# Fitting an antibody to a bacterial GIY-YIG domain

How does an antibody grip a surface where greasy and charged side chains sit side by side? This site, on a bacterial GIY-YIG domain-containing protein, combines a stretch of strand with neighbouring helices. Its aromatic and aliphatic groups favor being covered, while its lysines, glutamates and exposed backbone need polar partners if they lose their water.

Target sequence: MAYTVYVLKDELKNTYTGYTSDLERRIWEHNNKITRSTRKGKNWKVVYTKEFEIKSEALKYEQFLKSGKGRELLKSWGVV

Starting antibody Fv: VH: QVQLQETGGGLVQPGGSMKISCVTSGFTFGATEISWVRQSPGKGLEWVAEIFLAPGLGTTYYAPSVKGRFTVSRDDSQNMVYLQMNNLRAEDTGIYYCAQTISAGSGMQYWGQGTTVTVSS VL: DIVLTQTPLTLPVSPGQRATISCRASQSLTIFSLNYLNWYQQKPGQPPKLLVHAGSNLASGVPARFSGSGSGTDFTLTIHPVEPEDFATYYCQQNGRYPQTFGGGTKLEIK

This is the structural model for those sequences.
């Protein structure tokens, strides 16, 4: 699997949805305040991952999870 | 309230084809997956295939034992997931379940009752 | 493919006692502290029923006498106390890597 869609949650219960080809590096970047959208969060932890072989499918899924319906789904899962 | 029901099983000769169905109810939104899982006395439980139900996403995955022979698909207007099985072998004999993953990274929360596929000469 | 080895194959216990079932994976099932190991119960003539997901989380409606633990390659399902309705076959399953795979099962039998 070449691409990972992921969801993060920090200790303040903020959430972030993204995708990456290198999950370890990307999570490190989030927790070292390199990424603008998550810079103010603290101790980001991975709470969901899903792997994809094809980049365009990972991107479509990420966009879905960022939508209103996607956020409702994440809430119903107890992730957020 | 989520309910799954498989149909379409039966007897088929080696080399033949069969299509089985999973009718779903109690959900309409994406980011869930439906898996096909089969069970036989000799091989226990075996994950066969999976399809994402997210809108606009047609991602599928297959076990190596069935890749190239089986195709999973969906019809959202009918709330149906299908498994088309071609070039069937005796080893494909078993009870076929459809199962839904509900929570992120979790297992298969809802299962149908299964449909039996028998491949025999 | 990740092979899951369950022990024991058959576990005789009496109601009221503790049952411990092991699942060992050929590769780590832990990715960033997420454990991709699930437990199912199956009774004859029924589909599997999810008991535990993500290593240690009880599925909705599952009694607290069931618990899952472990990480990496070693996972355990514990039933304490065993009740008469718990005699069944138990399977572990990994969903961290494709293809998803199941263990061979452990039959919990009345002693």
């Amino acid at each position: 699997m070449a691409y990972t869609v992921y969801v993060l949650k920090d200790e303040l219960k903020n959430t972030y949805t993204g995708y990456t080809s290198d999950l370890e590096r990307r999570i490190w970047e989030h927790n070292n305040k390199i990424t603008r959208s998550t810079r103010k969060g603290k101790n980001w932890k991975v709470v969901y991952t899903k792997e994809f072989e094809i980049k365009s499918e990972a991107l479509k899924y990420e966009q879905f999870l960022k939508s209103g319906k996607g956020r409702e789904l994440l809430k119903s899962w107890g992730v957020v | 309230q989520v309910q799954l029901q498989e149909t379409g099983g039966g007897l088929v000769q080696p080399g033949g084809s069969m299509k089985i169905s999973c009718v779903t109810s109690g959900f309409t939104f994406g980011a869930t997956e439906i898996s096909w899982v089969r069970q036989s006395p000799g091989k226990g439980l075996e994950w066969v295939a999976e399809i994402f139900l997210a809108p606009g996403l047609g991602t599928t995955y297959y076990a190596p034992s069935v890749k190239g022979r089986f195709t999973v698909s969906r019809d959202d207007s009918q709330n149906m997931v299908y498994l088309q099985m071609n070039n069937l072998r005796a080893e494909d004999t078993g009870i076929y379940y459809c199962a839904q993953t509900i929570s992120a990274g979790s297992g298969m929360q809802y299962w149908g009752q299964g449909t039996t596929v028998t491949v025999s000469s | 493919d990740i092979v899951l080895t369950q022990t024991p194959l058959t576990l005789p216990v009496s109601p009221g006692q503790r049952a411990t079932i092991s699942c060992r994976a050929s590769q780590s099932l832990t990715i960033f502290s997420l454990n991709y190991l699930n437990w199912y119960q199956q009774k004859p003539g029924q589909p599997p029923k999810l008991l535990v997901h993500a290593g240690s989380n009880l599925a909705s409606g599952v009694p607290a006498r069931f618990s899952g633990s472990g990480s990496g390659t070693d996972f355990t399902l514990t039933i304490h106390p065993v009740e008469p309705e718990d005699f069944a076959t138990y399977y572990c399953q990994q969903n961290g890597r494709y293809p998803q795979t199941f263990g061979g099962g452990t039959k919990l039998e009345i002693k």

Residues are numbered sequentially along each chain, not by an antibody numbering scheme. All structures and binding effects here come from computation, not measurement.

In the starting model, heavy-chain E33 and E50 form salt bridges with target K50. CDR-H2 lies against target E57, K60, Y61 and F64, CDR-H3 meets target Y48 and W77, and CDR-L1 covers a patch around target I27 and V46. Each variant is compared with the working design, meaning the best one so far.

## Heavy-chain G105->N

Is the G105->N variant predicted to be a better binder than the starting design?

Result: Yes, it is the better binder in the model.

This CDR-H3 glycine only grazes target Y48, whereas asparagine rests against it. A modest side chain probably fills space that glycine leaves empty. The mutation joins the working design.

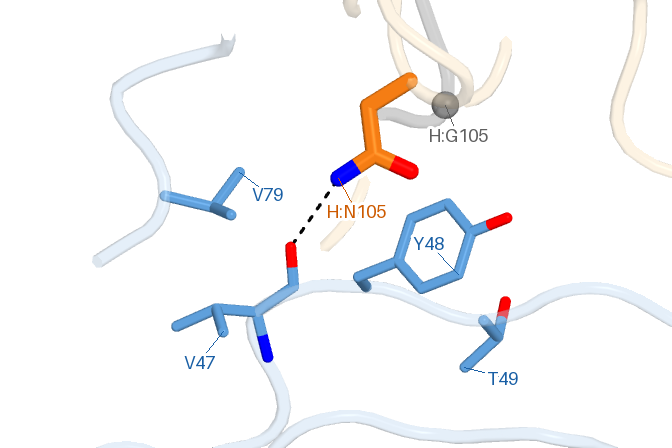
Heavy-chain G105->N, with the old residue in gray, the new one in orange and target V47, Y48, T49 and V79 in blue. In every panel, a dashed line is a polar contact in that particular model; only those that persist from model to model count as bonds in the text.

## Heavy-chain N105->W

How does N105->W change the predicted affinity?

Result: It probably lowers it.

Tryptophan keeps the contact with target Y48 and also reaches target V47. Elsewhere, however, heavy-chain Y61 and light-chain Y98 both lose touch with target M1. The large ring may fit only by shifting the antibody, so a local gain comes at a wider cost. N105 stays.

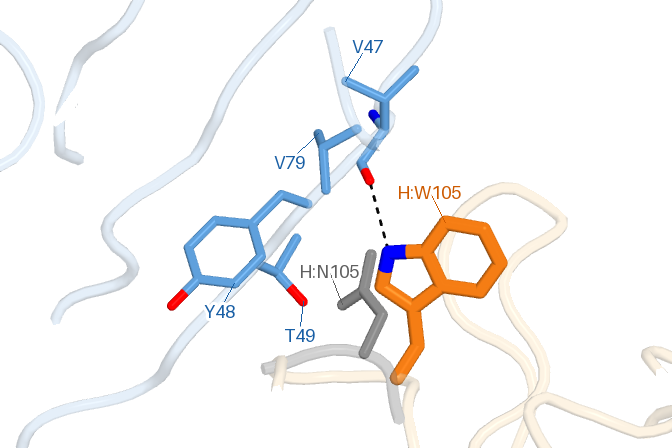
Heavy-chain N105->W beside target V47, Y48, T49 and V79.

## Heavy-chain T59->E

Does T59->E strengthen binding in the model?

Result: No, predicted binding gets far weaker.

In CDR-H2, threonine lies against target F52 and E57 and hydrogen-bonds to E57. The glutamate variant has no reliable modelled pose, so its contacts cannot be described. A likely cause is that it replaces a hydrogen-bond donor with a negative charge next to an acidic target residue. T59 stays.

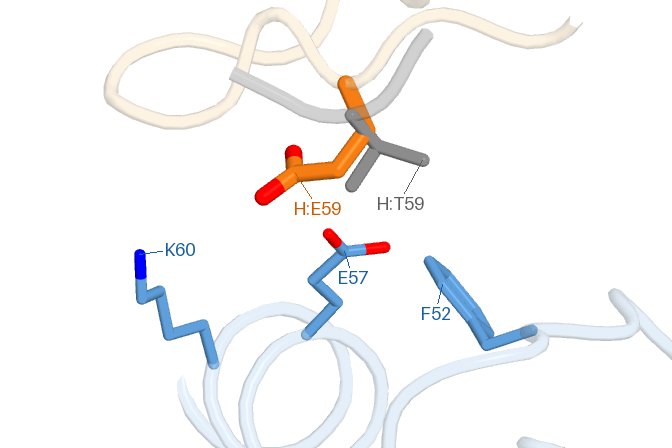
Heavy-chain T59->E with target F52, E57 and K60.

## Heavy-chain A104->P

Should A104->P be avoided?

Result: No, it gives a large boost to predicted binding.

Alanine and proline both contact target Y48 and W77 from CDR-H3. Proline restricts the backbone and offers a compact nonpolar ring, so it may hold the loop in a shape that suits these aromatics.

The surrounding interface adjusts too. The backbone of heavy-chain G56 gains a hydrogen bond to target K60, and heavy-chain Y61 meets target K50. Meanwhile, heavy-chain I102 loses its backbone hydrogen bond to target W77, heavy-chain A54 leaves target F64, and light-chain L34 leaves target Y48. These trades alone do not explain so large a gain. P104 is carried forward.

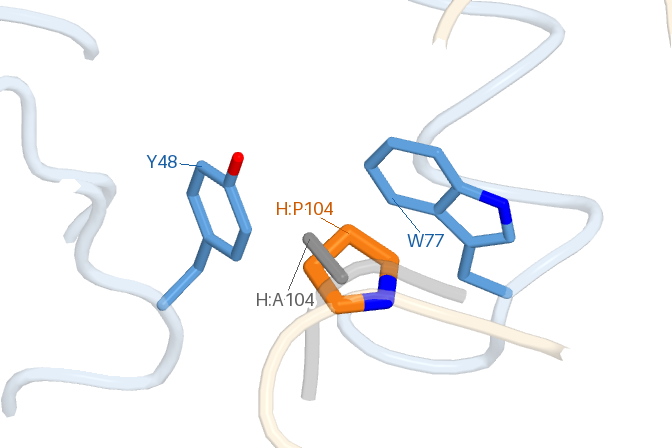
Heavy-chain A104->P with target Y48 and W77.

## Light-chain L34->I

Would the L34->I variant be expected to bind less well than the working design?

Result: No, it is predicted to bind about as well.

At this CDR-L1 position, both residues touch target V46 and V47. They have the same size and similar greasiness, and the different branching seems to matter little. The working design keeps L34.

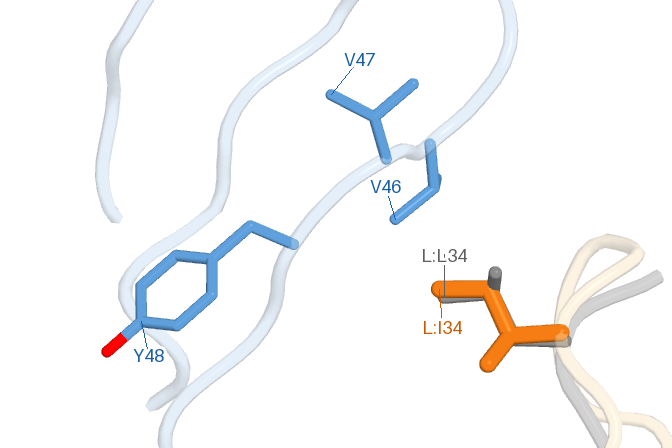
Light-chain L34->I near target V46, V47 and Y48.

## Heavy-chain F52->L

Does F52->L make a better predicted binder than the working design?

Result: No, the model makes it a poorer binder.

The CDR-H2 phenylalanine contacts target K50, F52 and Y61. Leucine keeps the first two but no longer reaches target Y61, and the hydrogen bond from the heavy-chain G56 backbone to target K60 disappears. The broad ring appears to span strand and helix in a way that leucine cannot. Phenylalanine stays.

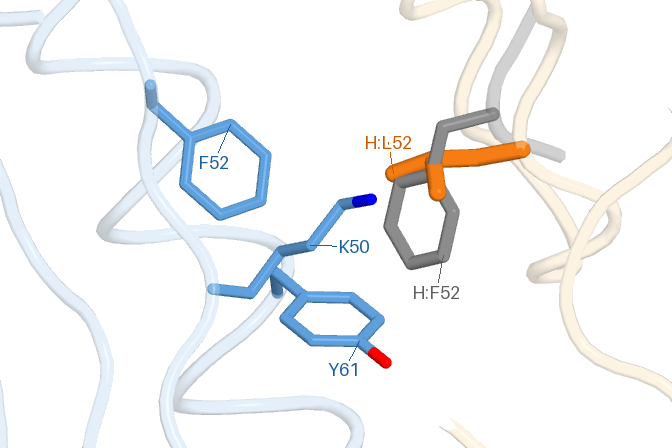
Heavy-chain F52->L with target K50, F52 and Y61.

## Light-chain G96->N

What does G96->N do to the computed affinity?

Result: It probably reduces it.

This CDR-L3 glycine just brushes target E51, and asparagine finds no lasting contact with the target. The bond between heavy-chain G56 and target K60 is lost here too. Local contacts explain little, though glycine may allow a loop shape that a side chain disturbs. G96 stays.

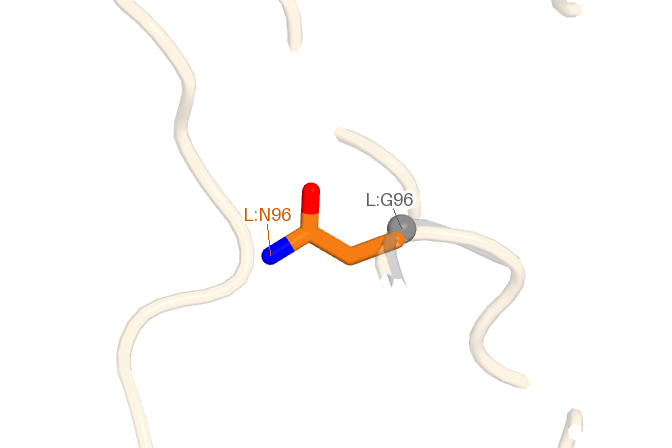
Light-chain G96->N, with no target residue near enough to be drawn.

## Heavy-chain S103->Y

Is S103->Y expected to strengthen binding?

Result: Yes, it strengthens predicted binding.

Serine in CDR-H3 touches only target W77, while tyrosine extends across target Y48, W77 and V79. The backbone of heavy-chain P104 also gains a hydrogen bond to target Y48, and light-chain L34 regains contact with that residue.

Heavy-chain A31 and A54 lose target Y61, and heavy-chain Y61 loses target K50. Covering the hydrophobic patch with an aromatic ring seems to outweigh those losses. Y103 enters the working design.

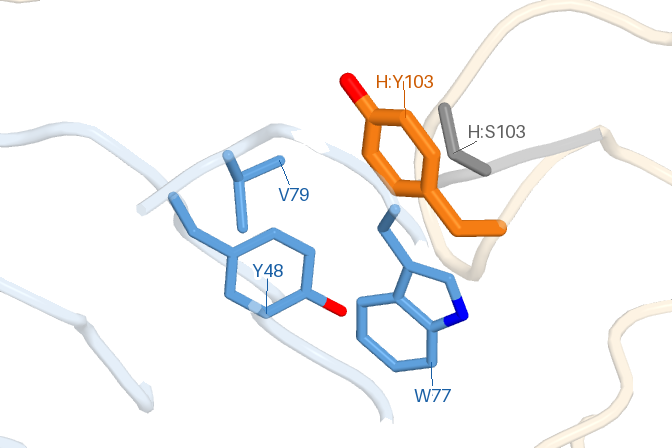
Heavy-chain S103->Y with target Y48, W77 and V79.

## Heavy-chain P104->W

Is P104->W a mutation to avoid?

Result: Yes, predicted binding drops sharply.

Tryptophan contacts target Y48 and W77, but the backbone hydrogen bond to Y48 is gone, and neighbouring heavy-chain Y103 loses Y48 as well. Heavy-chain T32 replaces A31 against target W77, heavy-chain A54 regains target F64, and heavy-chain Y61 leaves target M1.

Alanine, proline and tryptophan all reach the same aromatic pair, so contact alone cannot set them apart. Compactness and backbone restraint are the likelier advantages of P104, which stays.

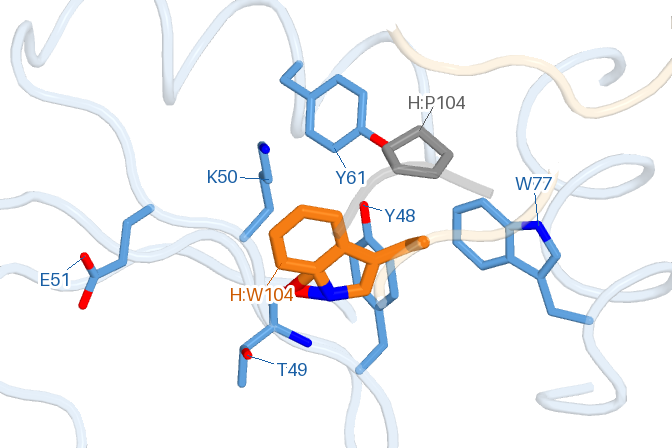
Heavy-chain P104->W among target Y48, T49, K50, E51, Y61 and W77.

## Heavy-chain P55->D

Would the P55->D variant bind less well in the model?

Result: Yes, it is predicted to bind less well.

The CDR-H2 proline sits against target F64. Aspartate touches target Y61 instead, and the pose shifts. Heavy-chain F29 meets target E72 and S76, and the heavy-chain G30 backbone hydrogen-bonds to target W77. In exchange, heavy-chain A31 loses target W77, heavy-chain L57 loses target Y61, and heavy-chain T59 fits less closely against target E57.

A carboxylate is probably a poor substitute for a rigid nonpolar ring on this aromatic helix face. P55 stays.

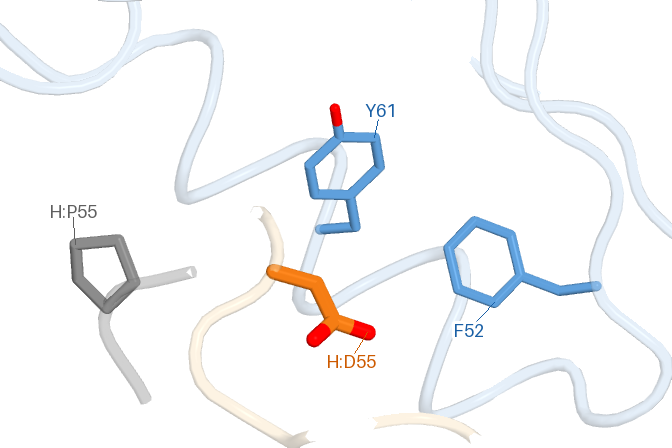
Heavy-chain P55->D with target F52 and Y61, the old binder laid onto the new pose.

## Light-chain L34->I alongside heavy-chain Y103

With Y103 now present, is the L34->I variant a better predicted binder than the working design?

Result: No, the two are on par in the model.

Leucine now contacts target Y48 as well as V46 and V47, and isoleucine does the same. Either aliphatic shape seems to serve in both settings. L34 is kept.

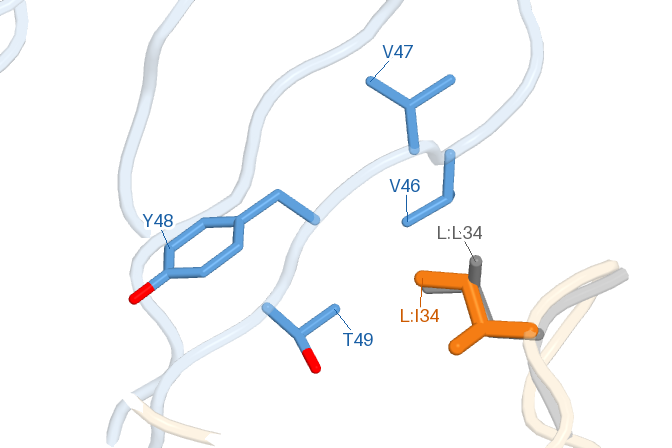
Light-chain L34->I with target V46, V47, Y48 and T49.

## Light-chain F32->L

How does F32->L affect the predicted affinity?

Result: It probably leaves it about the same.

This CDR-L1 phenylalanine covers target L23, E24, I27 and V46. Leucine loses E24 but keeps the hydrophobic partners, while heavy-chain Y61 picks up target K50. This mostly aliphatic patch does not appear to need an aromatic ring. F32 stays.

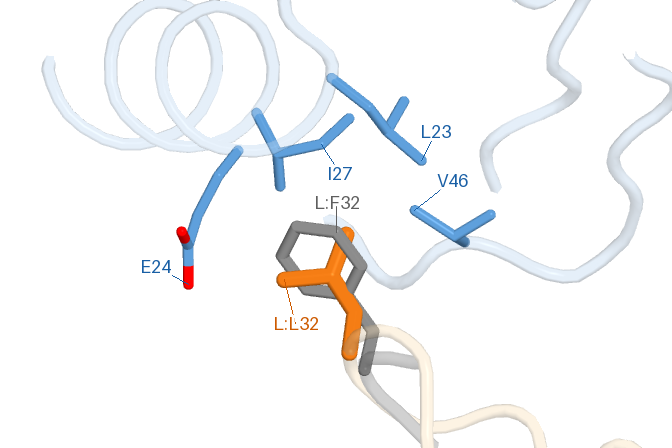
Light-chain F32->L with target L23, E24, I27 and V46.

## Heavy-chain L57->R

Does L57->R strengthen the modelled binding?

Result: No, binding is predicted to weaken.

Leucine in CDR-H2 lies against target E57, K60 and Y61. Arginine forms a salt bridge with target E57, but gives up that packing and brings its positive charge close to target K60. Heavy-chain T59 also sits less snugly against target E57. Repulsion and lost packing probably cost more than the salt bridge returns. L57 stays.

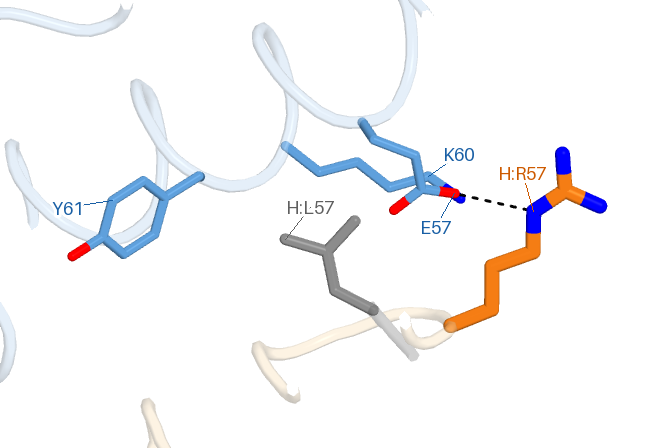
Heavy-chain L57->R with target E57, K60 and Y61.

## Heavy-chain N105->H

Should N105->H be avoided?

Result: Not necessarily; it is predicted to be neutral.

In the current working design, asparagine hydrogen-bonds to the backbone of target T49. Histidine keeps that bond, adds one to the T49 side chain, and rests against target T49 and K50. The extra contacts bring no clear gain. Given the glycine and tryptophan results, this position seems to prefer a medium-sized polar residue. N105 is kept.

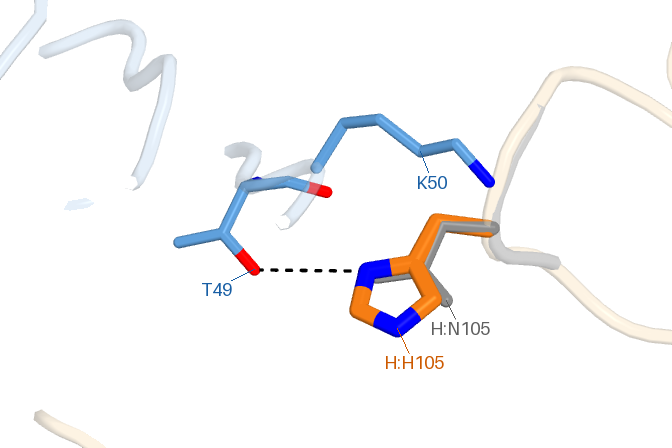
Heavy-chain N105->H with target T49 and K50.

## Light-chain F32->M

Would F32->M be expected to bind less well than the working design?

Result: No, about as well, according to the model.

Methionine reaches target L23, E24, I27 and V46, just as phenylalanine does. Together with the leucine variant, this suggests that hydrophobic cover matters more here than exact shape. F32 stays.

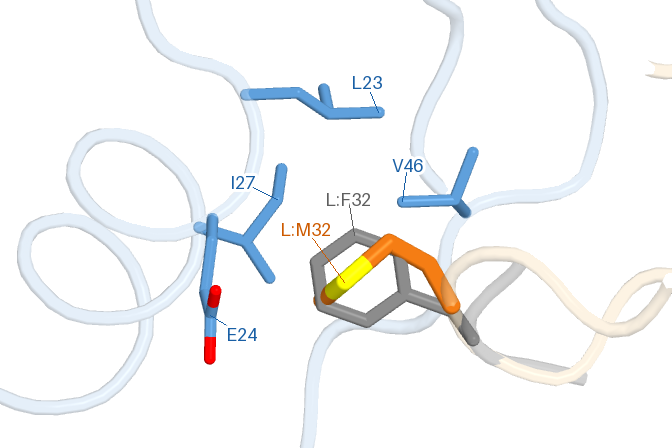
Light-chain F32->M with target L23, E24, I27 and V46.

## The resulting design

The best design carries heavy-chain S103->Y, A104->P and G105->N, all in CDR-H3, with an unchanged light chain. It is predicted to bind far better than the start, and its interface is modelled with confidence.

Final sequence: VH: QVQLQETGGGLVQPGGSMKISCVTSGFTFGATEISWVRQSPGKGLEWVAEIFLAPGLGTTYYAPSVKGRFTVSRDDSQNMVYLQMNNLRAEDTGIYYCAQTIYPNSGMQYWGQGTTVTVSS VL: DIVLTQTPLTLPVSPGQRATISCRASQSLTIFSLNYLNWYQQKPGQPPKLLVHAGSNLASGVPARFSGSGSGTDFTLTIHPVEPEDFATYYCQQNGRYPQTFGGGTKLEIK

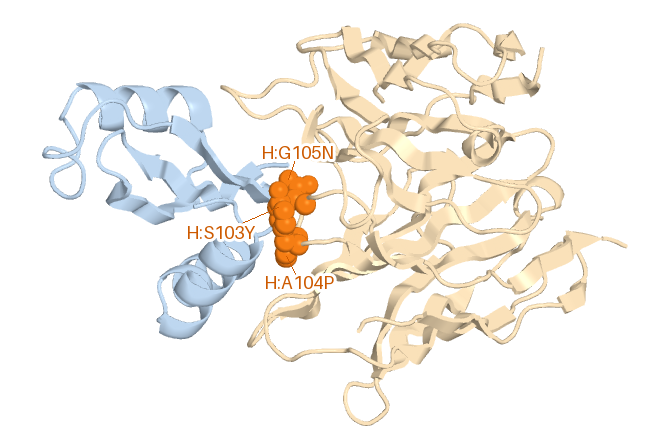
The whole final complex, with the target in pale blue, the binder in pale orange and the side chains that differ from the start as orange spheres.

## What this target wants from a binder

Around target Y48, W77 and V79, the predictions favor an aromatic residue at heavy-chain 103 and a compact proline at 104. At 105, they favor asparagine or histidine, either of which can bond to the target T49 backbone.

In CDR-H2, they favor an aromatic ring at heavy-chain 52, proline at 55 against target F64, leucine at 57, and threonine at 59 bonding to target E57. Heavy-chain E33 and E50 still pair with target K50, and light-chain Y36 and Y98 hydrogen-bond to target T49 and K50, respectively, although none of these positions is varied here.

CDR-L1 is more forgiving among the hydrophobic residues tried. Phenylalanine, leucine or methionine serves at light-chain 32, and leucine or isoleucine at 34.

The predictions argue against tryptophan at heavy-chain 104 or 105, acidic residues at 55 or 59, leucine at 52, arginine at 57, and asparagine in place of light-chain G96. Above all, they favor side chains that fit their own patch while preserving the contacts around them.